# A minibinder against PTS glucose transporter subunit IIA

We start with a 69-residue, three-helix minibinder that lays its second and third helices against the target, PTS glucose transporter subunit IIA from Paenibacillaceae.

Target: MFKKSFFSTKRKTEEILISPMTGRVLAMEDVPDPVFSNKKAGLGIAVDPEAGTVVSPVDGELVHLFRTKHALWIRGESGLDILIHIGLDTVYMQGEGFKALAGSGERVKTGQPLSEFSLDLVRKKAVSAITPMFLITPSQIEHAEIELPDRAEMGVTPLMKVKVKPYAGDSVERRGTP

Starting design: SRERLLAFLREIRRRIERHGIKSPRIRELLEMLEEMAEAGGDNSAVPRTILEFGQELLEEVEEEAEERR

Helix 2 runs from the target's Asp33, past His85 and Phe66, to His64. Helix 3 crosses the target's Trp73 and Ile136 toward Lys40. All structures here are computed, and binding is judged from those models rather than measured. Each trial changes binder residues in the best design so far, which we call the template.

## Helix 3 and the target's Ala41 and Arg75

Trial 1 changes Phe8 to Gln, Ile26 to Leu, Val46 to Asp and Phe53 to Tyr. Phe8 makes no stable contact, Ile26 grazes target Val35, Val46 rests on target Trp73, and Phe53 sits among target Ala41, Leu83, Phe134 and Ile136. On this prediction, the changes would make binding stronger, and the variant becomes the template. Leu26 packs against target Val35, while Tyr53 gives up target Leu83 and Phe134 but hydrogen-bonds to the Ala41 backbone. These gains may outweigh placing Asp46 near the like-charged target Asp170.

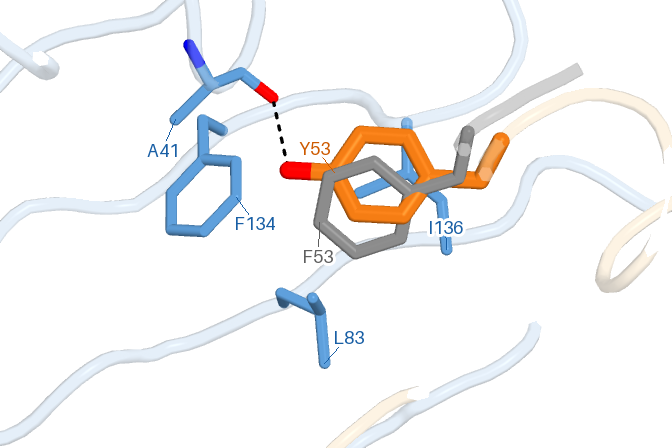
Phe53 to Tyr beside target Ala41, Leu83, Phe134 and Ile136, with the old side chain gray, the new one orange and target residues blue. Each close-up shows one of several predicted models, with close polar atoms joined by dashes; a bond that most other predictions lack is treated as absent in the text.

Trial 2 changes Glu31 to Asn and Ala45 to Glu. Glu31 has no lasting contact, and Ala45 now lies against target Trp73. The variant is predicted to associate more readily than the template, and replaces it. Asn31 stays free, while Glu45 forms salt bridges with target Arg11 and Arg75. Bringing an acid to those positive charges is the likely benefit.

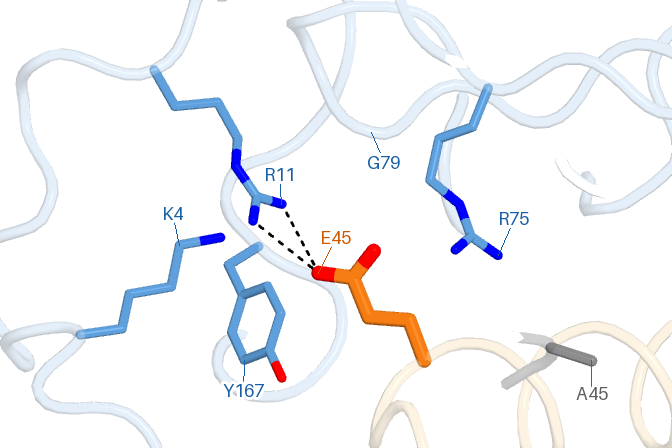
Ala45 to Glu near target Arg11, Arg75 and Tyr167, with the old binder laid onto the new pose.

## Across the face of both helices

Trial 3 changes Met32 to Ser, Met36 to Tyr, Ala39 to Ser and Leu57 to Phe. The methionines cover the target's Phe66, Leu83, His85 and Trp73. Ala39 touches target His64, and Leu57 brushes target Lys40 and Ala41. Against the target, this form is predicted to perform far worse than the template. It has no reliable placement. Plausibly, serine leaves the hydrophobic patch uncovered and a rigid tyrosine fits less easily than methionine.

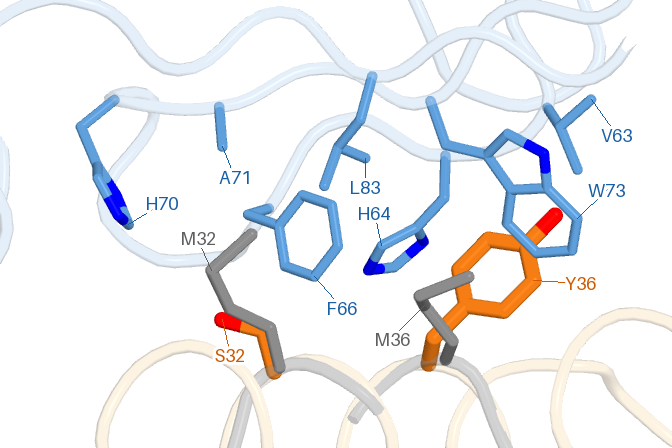
Met36 to Tyr and Met32 to Ser near target Phe66, Trp73 and Leu83, laid onto the template's pose.

Trial 4 changes Arg25 to Val, Glu28 to Tyr, Glu59 to Thr and Glu60 to Tyr. Arg25 pairs with target Asp33 and Asp89, and Glu28 hydrogen-bonds to target His70 and His85. Glu60 touches target Lys40, while Glu59 is free. The models suggest much weaker binding, with no dependable pose. Valine cannot pair with the aspartates, and tyrosine may not fit by the histidines.

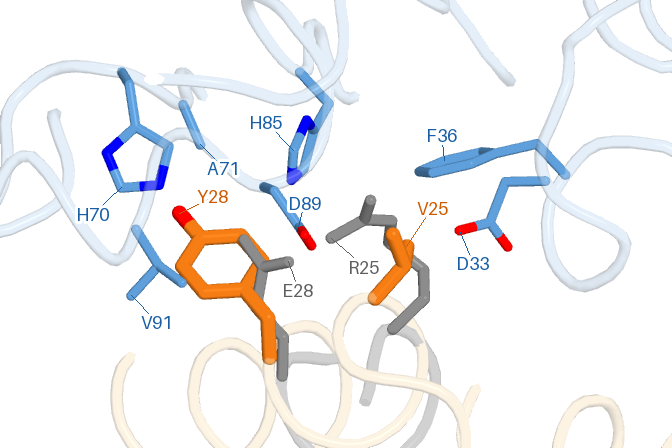
Arg25 to Val and Glu28 to Tyr near target Asp33, His70, His85 and Asp89.

Trial 5 changes Pro24 to Leu, Ala39 to Ser, Glu56 to Leu and Glu59 to Ile. Pro24 skims target Tyr92, Ala39 and Glu56 rest on target His64 and Pro138 respectively, and Glu59 is free. The variant is expected to associate far less readily than the template. No convincing complex emerges, and such modest contacts do not explain why.

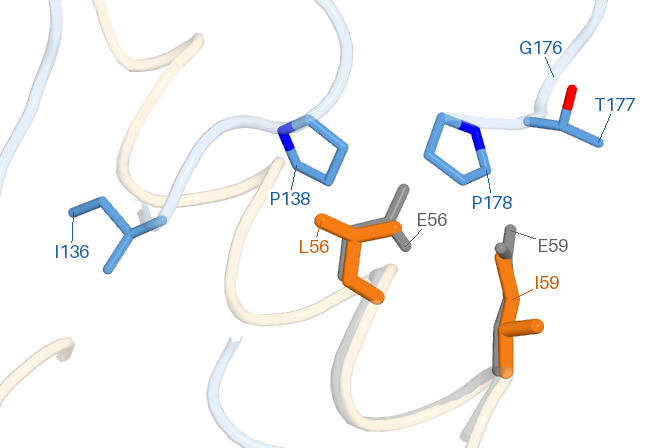
Glu56 to Leu and Glu59 to Ile near target Ile136 and Pro138, laid onto the template's pose.

Trial 6 changes Glu35 to Asp, Glu45 to Asp, Tyr53 to Val and Glu56 to Lys. Glu35 hydrogen-bonds to target His64 and pairs with Arg67. The others meet the target's Arg11 and Arg75, Ala41 and Ile136, and Pro138, respectively. This form fares far worse than the template in prediction. The binder shifts: Asp35 only grazes target Arg67, Asp45 trades the arginines for target Tyr167, Val53 keeps only target Ile136, and Lys56 bonds to the target's Lys40 backbone. The shorter acids may lack the necessary reach.

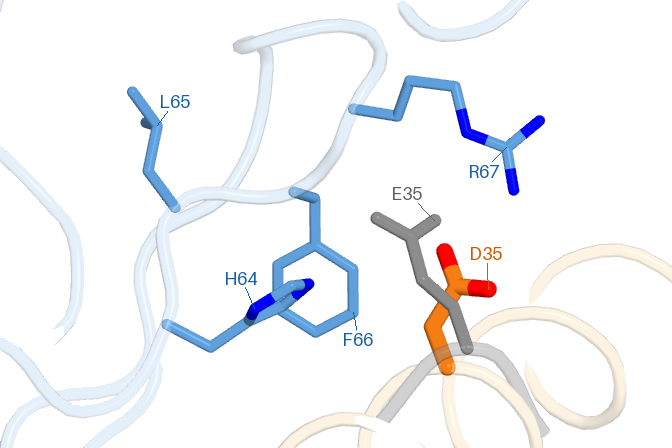
Glu35 to Asp beside target His64, Phe66 and Arg67.

Trial 7 changes Ser44 to Arg and Leu57 to Glu. Ser44 is an uncontacted loop residue, and Leu57 lightly touches target Lys40 and Ala41. On this prediction, the pair would make binding much weaker. Arg44 finds target Glu61 and Glu57 brushes target Val35, but the binder moves, and its Arg25 loses target Asp33 and Phe36. The new salt bridge may come at the cost of the original fit.

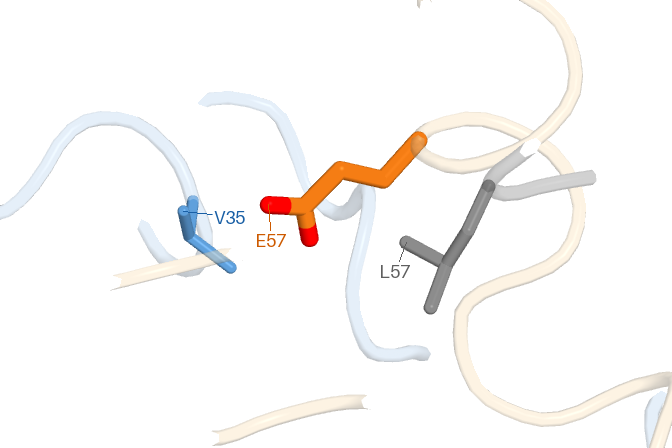
Leu57 to Glu near target Val35, with the old binder laid onto the new pose.

Trial 8 changes Arg48 to Glu and Glu56 to Val. Arg48 grazes target Ala168 and Gly169, and Glu56 lies on target Pro138. The modelled variant associates far less readily than the template, and its position is uncertain. The contacts offer little explanation, though valine is a poorer helix former than glutamate.

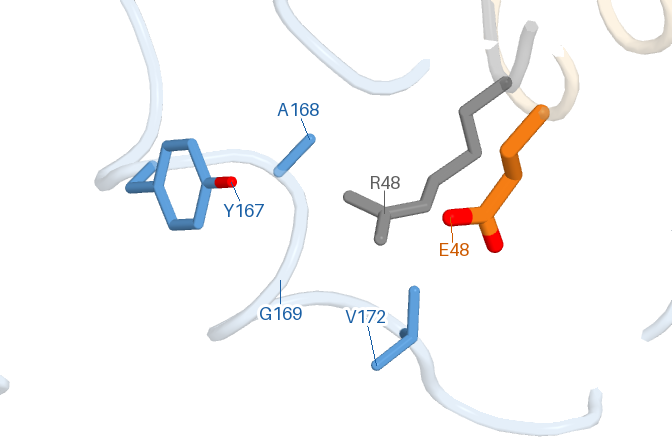
Arg48 to Glu near target Tyr167, Ala168 and Gly169, laid onto the template's pose.

Trial 9 changes Arg25 to His, Glu35 to Gly, Tyr53 to Trp and Glu64 to Pro. The old residues engage the target's Asp33 and Asp89, His64 and Arg67, Ala41 and Ile136, and Lys40, respectively. Predicted performance falls far below the template's, with no trustworthy pose. Lost charge pairs could be responsible, as could putting glycine and proline into helices.

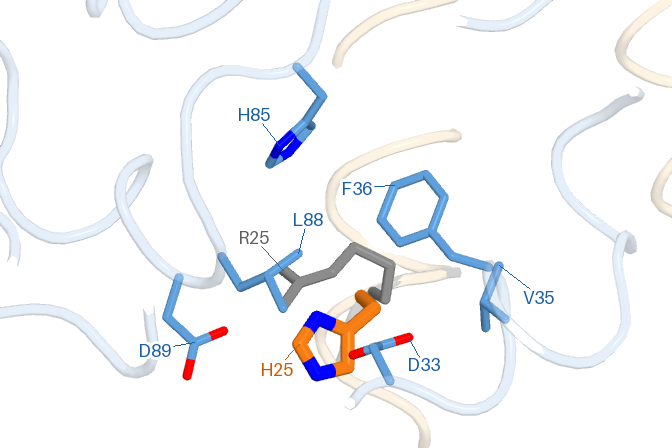
Arg25 to His near target Asp33, Phe36 and Asp89, laid onto the template's pose.

## The target's His64, Arg67 and Tyr167

Trial 10 changes Ala39 to Glu and Gly40 to Ala. Ala39 touches target His64 at the end of helix 2, and Gly40, in the following loop, has no stable partner. Together they are predicted to make binding stronger, and this becomes the template. Glu39 keeps target His64 and adds a salt bridge to Arg67, which probably helps. Ala40 makes no steady contact, while binder Arg48 now settles against target Tyr167.

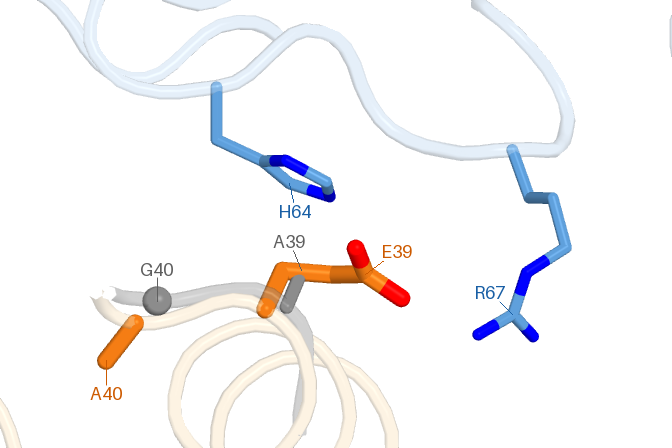
Ala39 to Glu and Gly40 to Ala beside target His64 and Arg67.

Trial 11 changes Glu38 to Asp and Val61 to Ala, neither of which steadily touches the target. The variant is expected to associate about as readily as the template, which we keep. The new residues also stay off the interface, which may explain the tolerance.

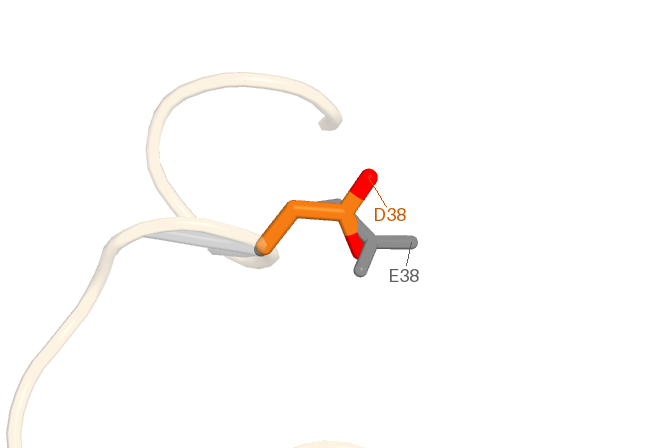
Glu38 to Asp, with no target residue close enough to draw.

Trial 12 changes Glu35 to Tyr and Glu45 to Trp. Glu35 pairs with target Arg67, and Glu45 with target Arg11 and Arg75. Against the target, this form is predicted to do far worse than the template. It finds no credible pose, presumably because bulky, neutral rings cannot replace those salt bridges.

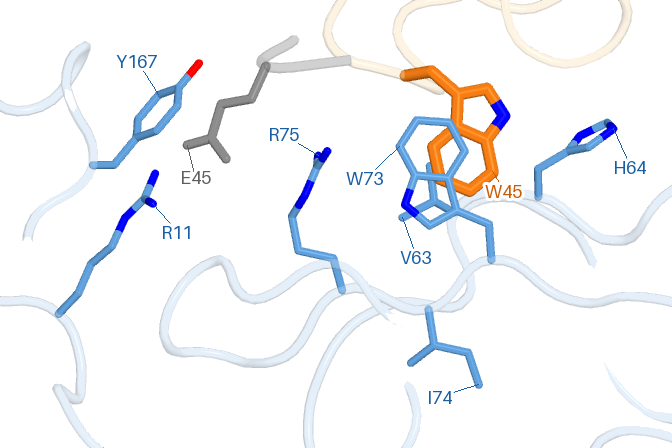
Glu45 to Trp near target Arg11, Trp73 and Arg75, laid onto the template's pose.

Trial 13 changes Leu9 to Gly and Arg48 to Glu. Leu9 sits in helix 1, off the interface, and Arg48 leans on target Tyr167. On this prediction, the changes would make binding weaker. Glu48 hydrogen-bonds to that tyrosine, so the contacts give no clear cause. Glycine may loosen helix 1, although this charge reversal also featured in trial 8's decline.

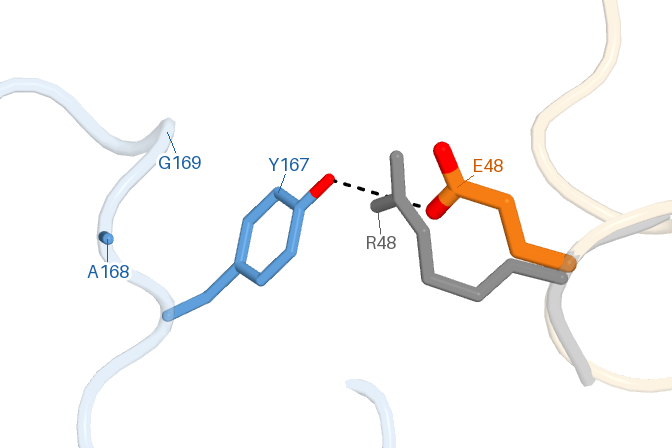
Arg48 to Glu beside target Tyr167, Ala168 and Gly169.

Trial 14 changes Glu39 to Asp and Glu64 to Ser. The glutamates pair with target Arg67 and Lys40, respectively. The variant is modelled to associate about as readily as the template, which stays. Asp39 preserves the salt bridge and Ser64 hydrogen-bonds to the lysine, so each seems an adequate substitute.

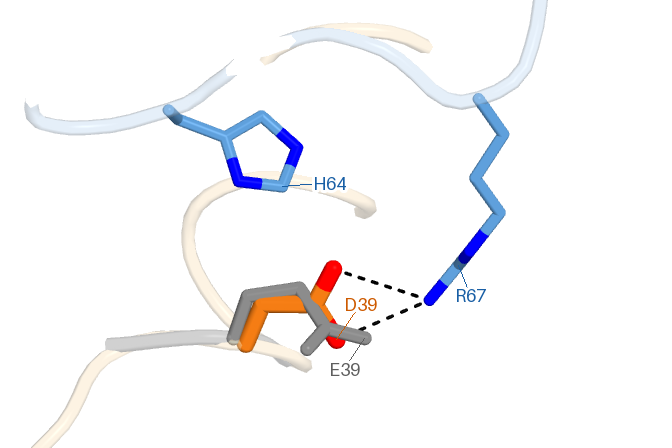
Glu39 to Asp beside target His64 and Arg67.

Trial 15 changes Glu28 to His and Glu35 to Ser. Glu28 bonds to target His70 and His85, and Glu35 to target His64 and Arg67. This form is predicted to perform far worse than the template, and cannot be placed reliably. Both sites probably favor a long, negatively charged hydrogen-bond acceptor, though we cannot separate their contributions.

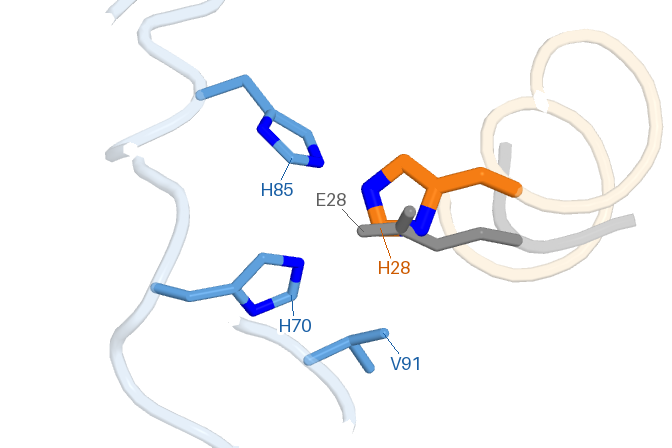
Glu28 to His near target His70, His85 and Val91, laid onto the template's pose.

## Around the target's Trp73

Trial 16 changes Asp46 to Val and Glu52 to Asn. Asp46 by now rests on target Trp73 and pairs with Arg75, while Glu52 hydrogen-bonds to target Ser139. The computed effect is weaker binding. Val46 keeps the tryptophan contact without the salt bridge, and Asn52 loses its hold on the target. Either loss could account for the decline.

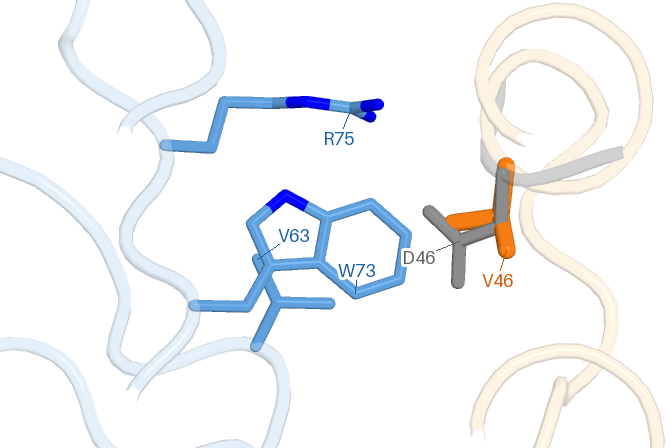
Asp46 to Val beside target Val63, Trp73 and Arg75.

Trial 17 changes Arg25 to Asn, Glu28 to Tyr, Thr49 to Asp and Glu56 to Pro. Arg25 and Glu28 hold their target aspartates and histidines, Thr49 sits against target Trp73 and bonds to Asp81, and Glu56 touches target Pro138. The variant is predicted to associate far less readily than the template, with no settled pose. Beyond the lost partners, Asp49 may repel target Asp81, and proline may kink helix 3.

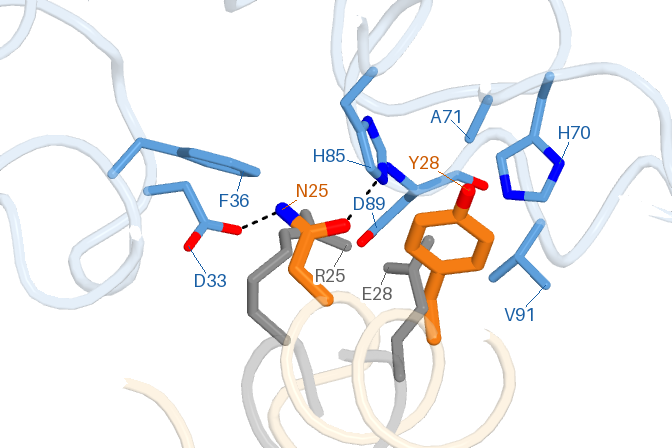
Arg25 to Asn and Glu28 to Tyr near target Asp33, His70, His85 and Asp89.

Trial 18 changes Glu45 to Phe and Ile50 to Glu. Glu45 pairs with target Arg11 and Arg75, and Ile50 packs against target Trp73. In prediction, this form performs far worse than the template. The binder shifts and neither new residue keeps a steady contact. Each likely has the wrong chemistry for its neighbors: a nonpolar ring by arginines, and an acid by tryptophan.

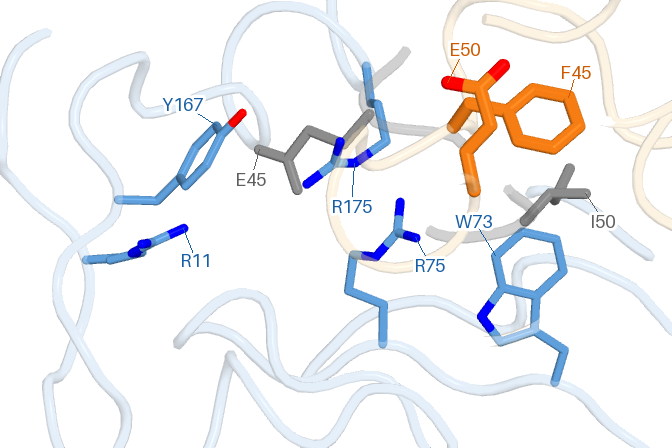
Glu45 to Phe and Ile50 to Glu near target Arg11, Trp73 and Arg75.

## What the target wants

The best design comes from trial 10 and carries the changes of trials 1, 2 and 10. Its interface is modelled with confidence, and it is predicted to bind far better than the start.

Final design: SRERLLAQLREIRRRIERHGIKSPRLRELLNMLEEMAEEAGDNSEDPRTILEYGQELLEEVEEEAEERR

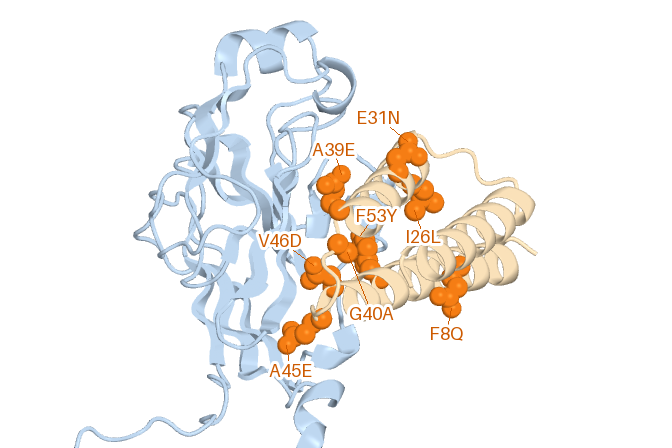
The final complex, with the target pale blue, the binder pale orange and side chains that differ from the start as orange spheres.

Because changes always come in groups, preferences at single positions remain inferences. The predictions favor a hydrophobic center, with binder Met32, Met36 and Ile50 over the target's Phe66, Leu83 and Trp73. Beside it, binder Thr49 bonds to target Asp81, and binder Tyr53 to the target's Ala41 backbone.

Around that center, they favor matched polar partners. Binder Arg25 faces target Asp33 and Asp89, binder Glu28 meets target His70 and His85, and binder Glu52 reaches target Ser139. The target's Arg67 suits Glu at binder position 35 and either acid at 39, while its Arg11 and Arg75 region suits binder Glu45 and Asp46.

The predictions argue against shortening binder Glu28, Glu35 or Glu45 or replacing them with rings, against removing Arg25 or adding charge at 49 or 50, and against glycine or proline within the helices. They also favor leaving binder Arg48 and Glu56 alone, although the contacts do not show why.